# Reshaping an antibody Fv against a Bacillota metallopeptidase family protein

An isoleucine on a strand of the target marked the centre of this site, offering both a hydrophobic side chain and a backbone available for hydrogen bonding. An acidic helix lay to one side, and further strand residues, including an arginine, to the other. The target was a metallopeptidase family protein from Bacillota, possibly a single domain of it.

Target sequence: MDFPSIERINEILDELAEELPPIFFEKLNLGIVLLDEMKRHPASQGDDLWILGEYTRGPIGNGIRLYYLSLKTVFNRLDEQSLVEKLRGVLRHEFRHHLEFLSGERGLEIEDEAFLKAYQNRKRPK

Starting Fv: VH: QVQLKESGPGLVAPSQSLSITCTVSGFSQRSGVVNWVRQPPGKGLEWLGMINVLGDTYYNSALKSRLSISKDNSKSQVFLKMNSLHTDDTARYYCARVQAVLRYYWGQGTTLTVSS VL: DIQMTQSPASLSASVGETVTITCRASGNIDDYLAWYQQKQGKSPQLLVYYAKNLADGVPSRFSGSGSGTQYSLKINSLQPEDFGSYYCQHYSLSSWTFGGGTKLEIK

Backbone model:
């Protein structure tokens, strides 16, 4: 078994978060939390669909949850480079929800394009 | 390795002002939030305020009128200023950094004594 | 503003005993609660985050539990290195709030 430890996944996620513009972290006060849990997808008909991450918002703030055991179950056969690309996708999917929240809170779709262009044009560190 | 170090004056007279610097070193720090916390001798932890990646500041409401937090990203420094000091402000002052992925780093703290 | 009430303020116990420290929030905090250990003269160290998740390197004899407004830290089979002070902490969009602390002393 060669799937990275929870500490190593946390290091990868930290590096992936550093790729994003600082504005993406506005009002993300609950941070990105990697939980040592798995979460079954509601549409699962067995142990065959897992939730990898989710975006939360509420009166005390907004955050992103990732499920380590779900990630391990779904991605256990990838090399590290492929795993990083999958983790980037998972994380950025949850940030799309946060960008939608930020766009709605500003009340106009006009700034939505600026956030998305910054997101799309960001060069990825290697 | 991410490291935080507080530096301050050590001893200050009542009614004067305090400035403490938190120097952050280590891996890239673009997505972290810095908090200030103090601890009077023999007492508990008290949150003072925070500064986020965008420079927005939030303060303990009981102390807000006397506090100012700022940063200089080019020097990797965060500053705590407190006006109108009294002897009750005697404490160990910590900076603490929270990464976007919830990883916490605390400085060792620096002691401030407010005395005539 | 959320207030955190931590109890007990002090606790004496022997090596090998099990202890529980509790923290009550003045309103629902949705598991955004951490537990810290602080040894005399040292900085606080994170034990538990998001109510029940152990920080890296924390022994499994520590466990967090609770929901809503009521949270607990349990330490099974106390070891000599576990004596010190413990704090709960709520974090939110714009603030941190610490409980009053619990001093855990050797009996």
């Amino acid at each position: 078994m060669d799937f990275p430890s929870i500490e190593r996944i946390n290091e990868i996620l930290d590096e992936l978060a550093e790729e994003l513009p600082p504005i993406f972290f506005e009002k993300l006060n609950l941070g990105i939390v990697l939980l040592d849990e798995m979460k079954r997808h509601p549409a699962s008909q067995g142990d065959d669909l897992w939730i990898l991450g989710e975006y939360t918002r509420g009166p005390i703030g907004n955050g992103i949850r990732l499920y380590y055991l779900s990630l391990k179950t779904v991605f256990n056969r990838l090399d590290e480079q492929s795993l990083v690309e999958k983790l980037r996708g998972v994380l950025r999917h949850e940030f799309r929800h946060h960008l939608e929240f930020l766009s709605g809170e500003r009340g106009l779709e006009i700034e939505d394009e600026a956030f998305l262009k910054a997101y799309q044009n960001r060069k990825r560190p290697k | 390795q991410v490291q935080l170090k507080e530096s301050g004056p050590g001893l200050v007279a009542p009614s004067q002002s305090l400035s403490i610097t938190c120097t952050v070193s280590g891996f890239s720090q673009r997505s972290g939030v810095v908090n200030w916390v103090r601890q009077p001798p023999g007492k508990g932890l008290e949150w003072l305020g925070m500064i986020n990646v965008l420079g927005d500041t939030y303060y303990n409401s009981a102390l807000k009128s006397r506090l100012s937090i700022s940063k200089d990203n080019s020097k990797s420094q965060v500053f705590l200023k407190m006006n109108s000091l009294h002897t009750d402000d005697t404490a160990r002052y910590y900076c603490a950094r929270v990464q976007a992925v919830l990883r916490y780093y605390w400085g060792q703290g620096t002691t401030l004594t407010v005395s005539s | 503003d959320i207030q955190m009430t931590q109890s007990p303020a002090s606790l004496s116990a022997s090596v090998g005993e099990t202890v529980t420290i509790t923290c009550r929030a003045s309103g629902n905090i949705d598991d955004y609660l951490a537990w810290y250990q602080q040894k005399q003269g040292k900085s606080p160290q994170l034990l538990v985050y998001y109510a029940k998740n152990l920080a890296d390197g924390v022994p499994s004899r520590f466990s967090g539990s609770g929901s809503g407004t009521q949270y607990s830290l349990k330490i099974n089979s106390l070891q000599p290195e576990d004596f010190g002070s413990y704090y709960c902490q709520h974090y939110s969009l714009s603030s941190w709030t610490f409980g009053g602390g619990t001093k855990l002393e050797i009996k």

All structures and binding effects here were computed, so however believable, they remain unmeasured. H: and L: mark the antibody's heavy and light chains, each numbered sequentially, and residues without a prefix belong to the target.

## L:N28D and L:Y50F

L:Asn28 in CDR-L1 only grazed Ile60, while L:Tyr50 in CDR-L2 packed against Leu35 and Arg65 and hydrogen-bonded to the arginine. Replacing both was predicted to stabilize the complex, and this mutant became the best design so far.

L:Asp28 stayed peripheral. L:Phe50 kept the packing without the hydrogen bond, L:Asp30 gained a salt bridge to Arg65, and H:Val101 lost contact with Asn10. Removing the hydroxyl may have freed the arginine for a charged partner, though this mutant alone could not separate the replacements.

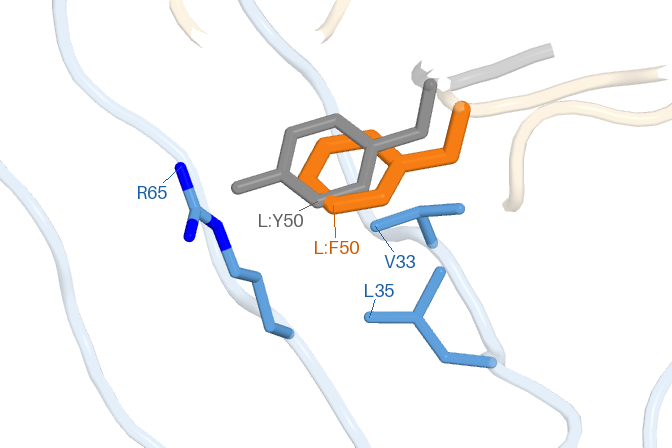
L:Y50F beside Val33, Leu35 and Arg65, with the old side chain gray, the new one orange and target residues blue. The close-ups each come from a single predicted structure, whose polar contacts are dashed; the discussion ignores those that don't recur across predictions.

## H:R30K

H:Arg30 in CDR-H1 formed a salt bridge with Glu18 and hydrogen-bonded to its backbone. Lysine came out level in the prediction and was not kept. It scarcely reached Glu18, suggesting that those exposed polar contacts contributed little.

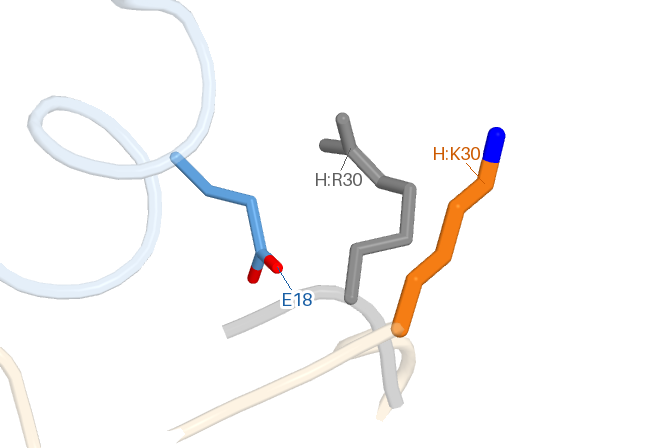
H:R30K next to Glu18.

## L:F50D and L:Y91F

L:Phe50 rested on Leu35 and Arg65, and L:Tyr91 in CDR-L3 brushed Leu30. The double mutant fell far behind in the prediction and was discarded.

It could not be placed on the target with confidence, so its contacts were unknown. Aspartate might seem a natural partner for Arg65, but it also removed the ring covering Leu35, a plausible cost. A contribution from L:Y91F could not be excluded.

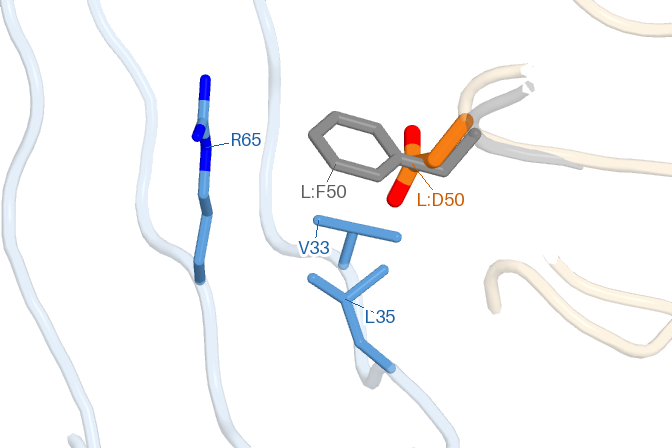
L:F50D, laid onto the earlier design's pose, with Val33, Leu35 and Arg65.

## H:A100I

H:Ala100 in CDR-H3 touched Phe25 and shared a backbone hydrogen bond with Ile32. The isoleucine mutant outperformed in silico and became the best design so far.

H:Ile100 preserved both interactions and also packed against Ile32, while H:Arg103 picked up contact with Glu11. The larger, branched side chain probably filled hydrophobic space that a methyl group had left empty.

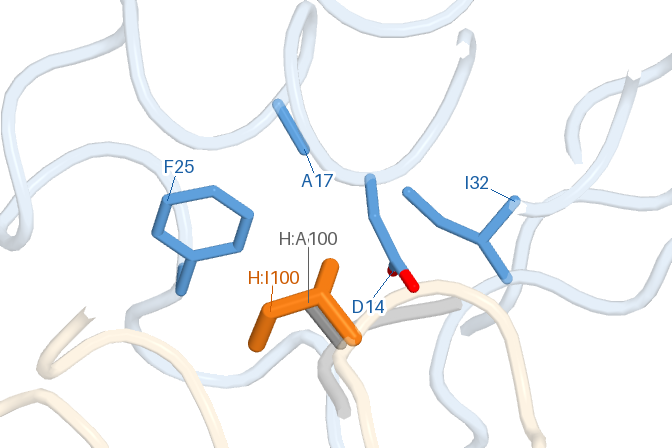
H:A100I among Asp14, Ala17, Phe25 and Ile32.

## H:R30K alongside H:Ile100

In the updated design, H:Arg30 only skimmed Glu18 and Pro22. Lysine again left predicted binding essentially unchanged, and arginine stayed. H:Lys30 made just a glancing contact with Glu18, as expected of a position on the rim.

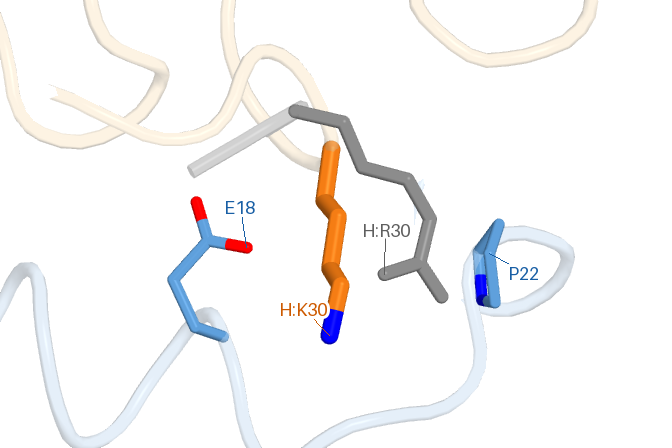
H:R30K with Glu18 and Pro22.

## L:F50I

L:Phe50 now lay across Val33, Leu35 and Arg65. With isoleucine there, the design was predicted to bind worse, so phenylalanine remained.

L:Ile50 held Val33 and Leu35 but lost Arg65. L:Tyr32 and L:Tyr49 gained some packing, but L:Asn53 lost its bond to the Asp36 backbone and CDR-H3 lost packing on Asp14 and Glu11. Hydrophobicity alone seemed insufficient, perhaps because a flat ring could reach and lie against the arginine.

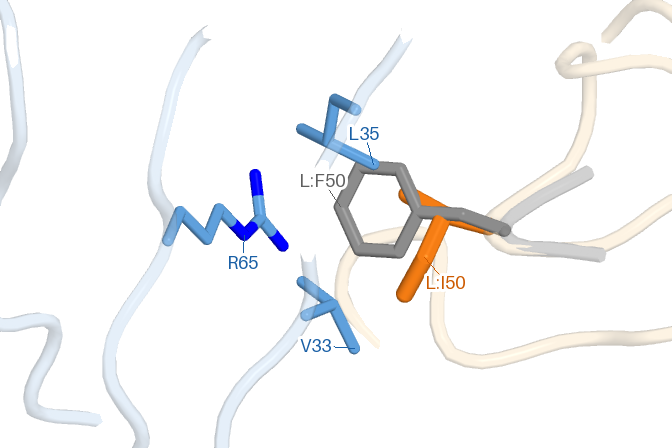
L:F50I with Val33, Leu35 and Arg65.

## H:R30K and H:V53H

H:Arg30 sat loosely by Glu18 and Pro22, and H:Val53 in CDR-H2 made only slight contact with Pro22 and Phe25. This pair neither outperformed nor underperformed in silico and was set aside.

H:Lys30 remained marginal. H:His53 packed on Pro22 and Phe25, but neighbouring H:Leu54 lost Glu26, so one contact may simply have been traded for another.

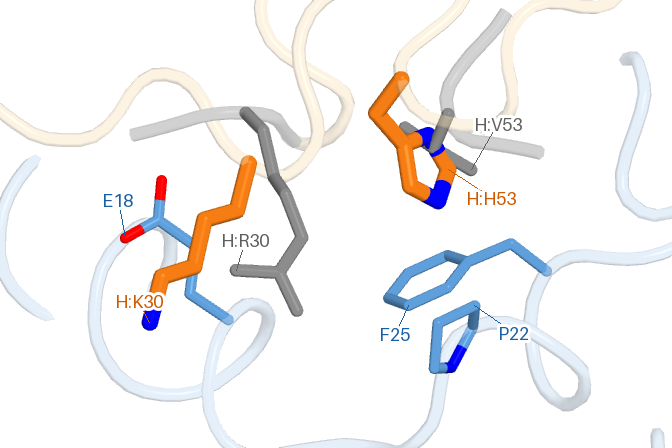
H:V53H and H:R30K near Glu18, Pro22 and Phe25.

## H:V53H and L:N53L

H:Val53 lightly touched Pro22 and Phe25, whereas L:Asn53 in CDR-L2 hydrogen-bonded to Glu37 and the Asp36 backbone. Together, the replacements were predicted to destabilize the complex, and neither was kept.

H:His53 packed as before and added a bond to the Pro22 backbone. L:Leu53 packed on Leu35 and Asp36 but could form neither of asparagine's bonds. The bonds from L:Tyr32 to Arg65 and from L:Tyr49 to the Leu34 backbone also disappeared. Since histidine had been tolerated in the previous pair, leucine at this acidic loop was the likelier cause, although it was never tested alone.

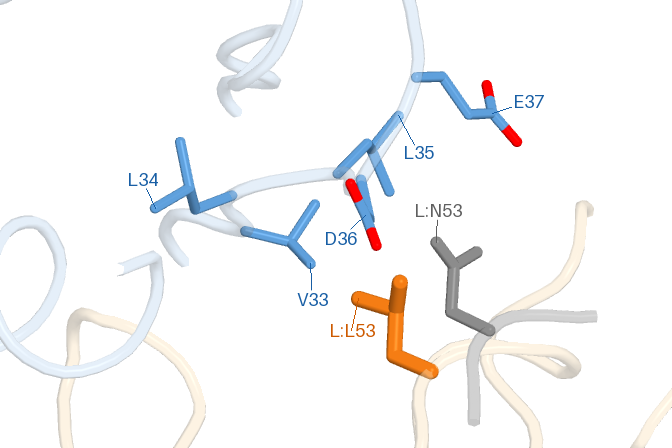
L:N53L beside Val33, Leu34, Leu35, Asp36 and Glu37.

## L:F50Y

This replacement restored the starting tyrosine where L:Phe50 contacted Val33, Leu35 and Arg65. The mutant underperformed in silico and was dropped.

L:Tyr50 hydrogen-bonded to Arg65 but no longer packed on it, and L:Tyr32 lost its own bond to that residue. H:Leu102 gained packing on Ile32, while H:Arg103 lost Glu11. The hydroxyl may have competed with other partners of Arg65. As a single replacement, this supported a role for L:Y50F in the first mutant's predicted gain.

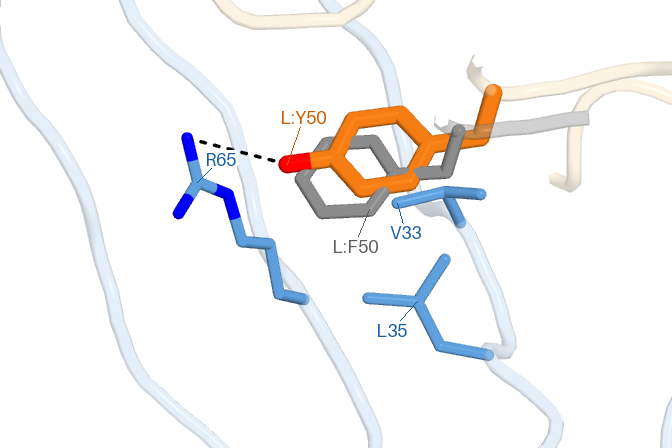
L:F50Y against Val33, Leu35 and Arg65.

## H:R30K and L:D28N

Both positions were peripheral, with H:Arg30 near Glu18 and Pro22 and L:Asp28 near Ile60. The prediction showed no real difference, and the best design so far stood.

H:Lys30 bonded to Glu18 through its own backbone, L:Asn28 still hardly met Ile60, and H:Arg103 lost Glu11. The result suggested that L:N28D had mattered little.

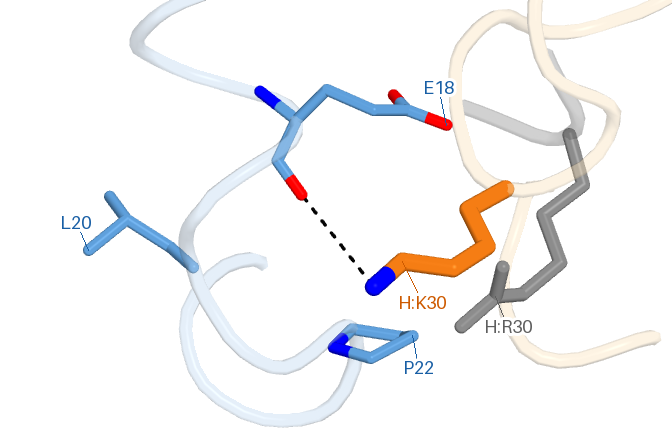
H:R30K near Glu18, Leu20 and Pro22.

## L:S94L

L:Ser94 in CDR-L3 was just within reach of Asn29. Leucine was predicted to bind about equally well and was not adopted. It did pack on Asn29, but a polar loop residue probably offered little hydrophobic surface to bury.

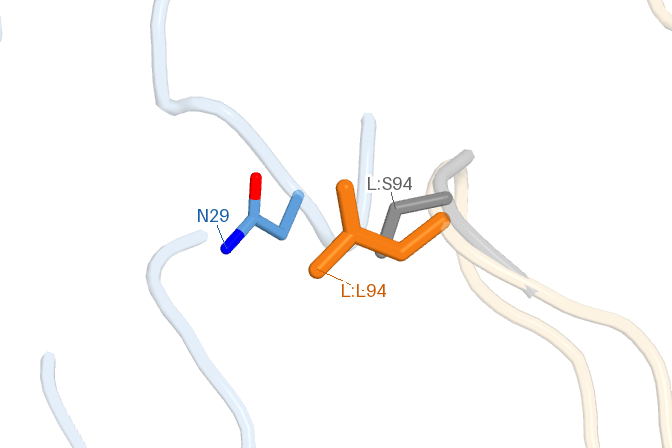
L:S94L beside Asn29.

## H:S31G

H:Ser31 in CDR-H1 packed on Glu18 and hydrogen-bonded to it. The glycine mutant finished even in the prediction, so serine stayed. Glycine gave up nearly all of that contact, again suggesting that water could satisfy Glu18 about as well as the antibody did.

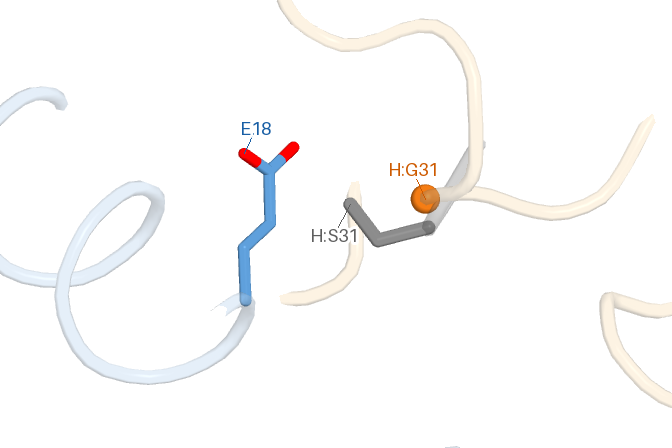
H:S31G beside Glu18.

## H:V101E

H:Val101 in CDR-H3 nestled against Leu13, Asp14 and Ile32. Glutamate was predicted to destabilize the complex severely and was rejected.

The loop appeared to slip out of register. H:Glu101 took over the backbone bond to Ile32 from H:Ile100 and packed on Val33. H:Ile100 left Phe25 for Leu13 and Asp14, and H:Gln99 lost its bond to Asp14. Most likely, a carboxylate could not settle between hydrophobic side chains and next to another negative charge.

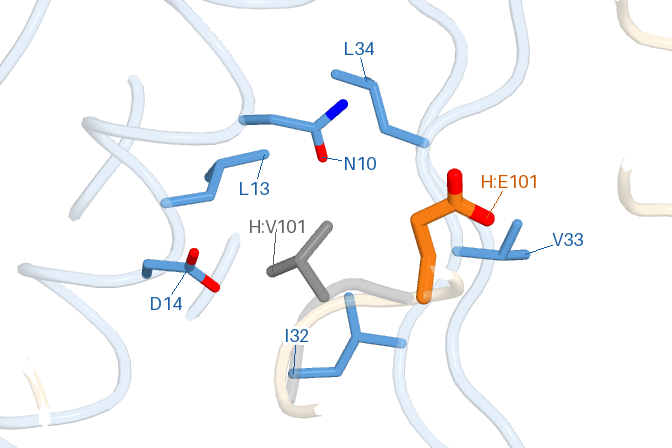
H:V101E with Asn10, Leu13, Asp14, Ile32, Val33 and Leu34.

## H:R30K and L:F50Y

H:Arg30 was barely engaged with Glu18 and Pro22, while L:Phe50 covered Val33, Leu35 and Arg65. This combination came out behind in the prediction and was not carried forward.

H:Lys30 only brushed Glu18. L:Tyr50 packed on Leu35 and Arg65 and bonded to the arginine, but lost Val33. H:Gln99 lost its bond to Asp14, and L:Tyr32 again lost its bond to Arg65. Given the earlier single mutants, tyrosine was the probable cause.

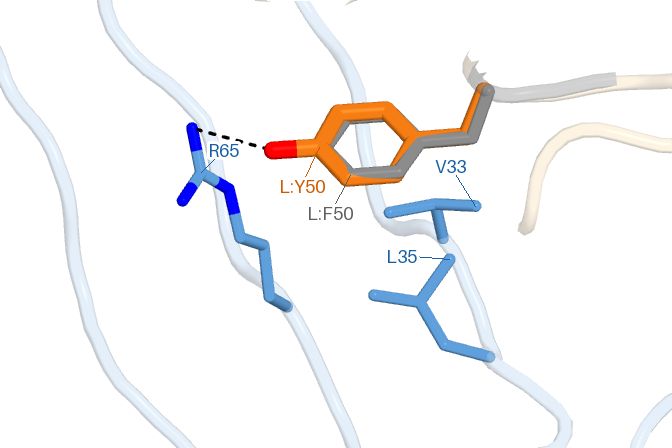
L:F50Y with Val33, Leu35 and Arg65.

## The resulting design

The best design overall carried L:N28D, L:Y50F and H:A100I. It had a confidently modelled interface and was predicted to bind far better than the starting Fv.

Final Fv: VH: QVQLKESGPGLVAPSQSLSITCTVSGFSQRSGVVNWVRQPPGKGLEWLGMINVLGDTYYNSALKSRLSISKDNSKSQVFLKMNSLHTDDTARYYCARVQIVLRYYWGQGTTLTVSS VL: DIQMTQSPASLSASVGETVTITCRASGDIDDYLAWYQQKQGKSPQLLVYFAKNLADGVPSRFSGSGSGTQYSLKINSLQPEDFGSYYCQHYSLSSWTFGGGTKLEIK

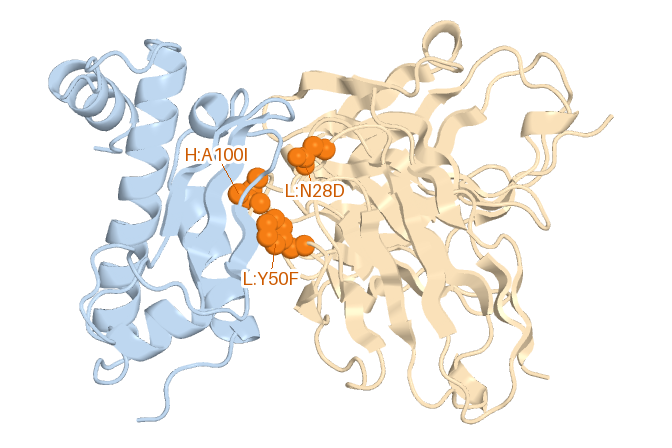
The whole final complex, with the target pale blue, the binder pale orange and side chains that differ from the start as orange spheres.

## What the predictions favoured

CDR-H3 anchored the modelled interface, with H:Ile100 and H:Leu102 pairing with the Ile32 backbone. The predictions favoured a branched hydrophobic residue at H:100 against Phe25 and Ile32, and valine over a negative charge at H:101 beside Leu13 and Asp14. H:Gln99 and H:Arg103 supplied polar partners for Asp14, though neither was varied.

On the light chain, they favoured phenylalanine at L:50 across Val33, Leu35 and Arg65, with L:Asp30 and L:Tyr32 providing the arginine's polar contacts. Less certainly, they favoured a hydrogen-bonding side chain at L:53 facing Asp36 and Glu37. Replacements at H:30, H:31 and L:94 made little predicted difference.

The changes to avoid, by these predictions, were putting an acid at H:101, removing the ring at L:50 or adding a hydroxyl to it, and probably making L:53 hydrophobic.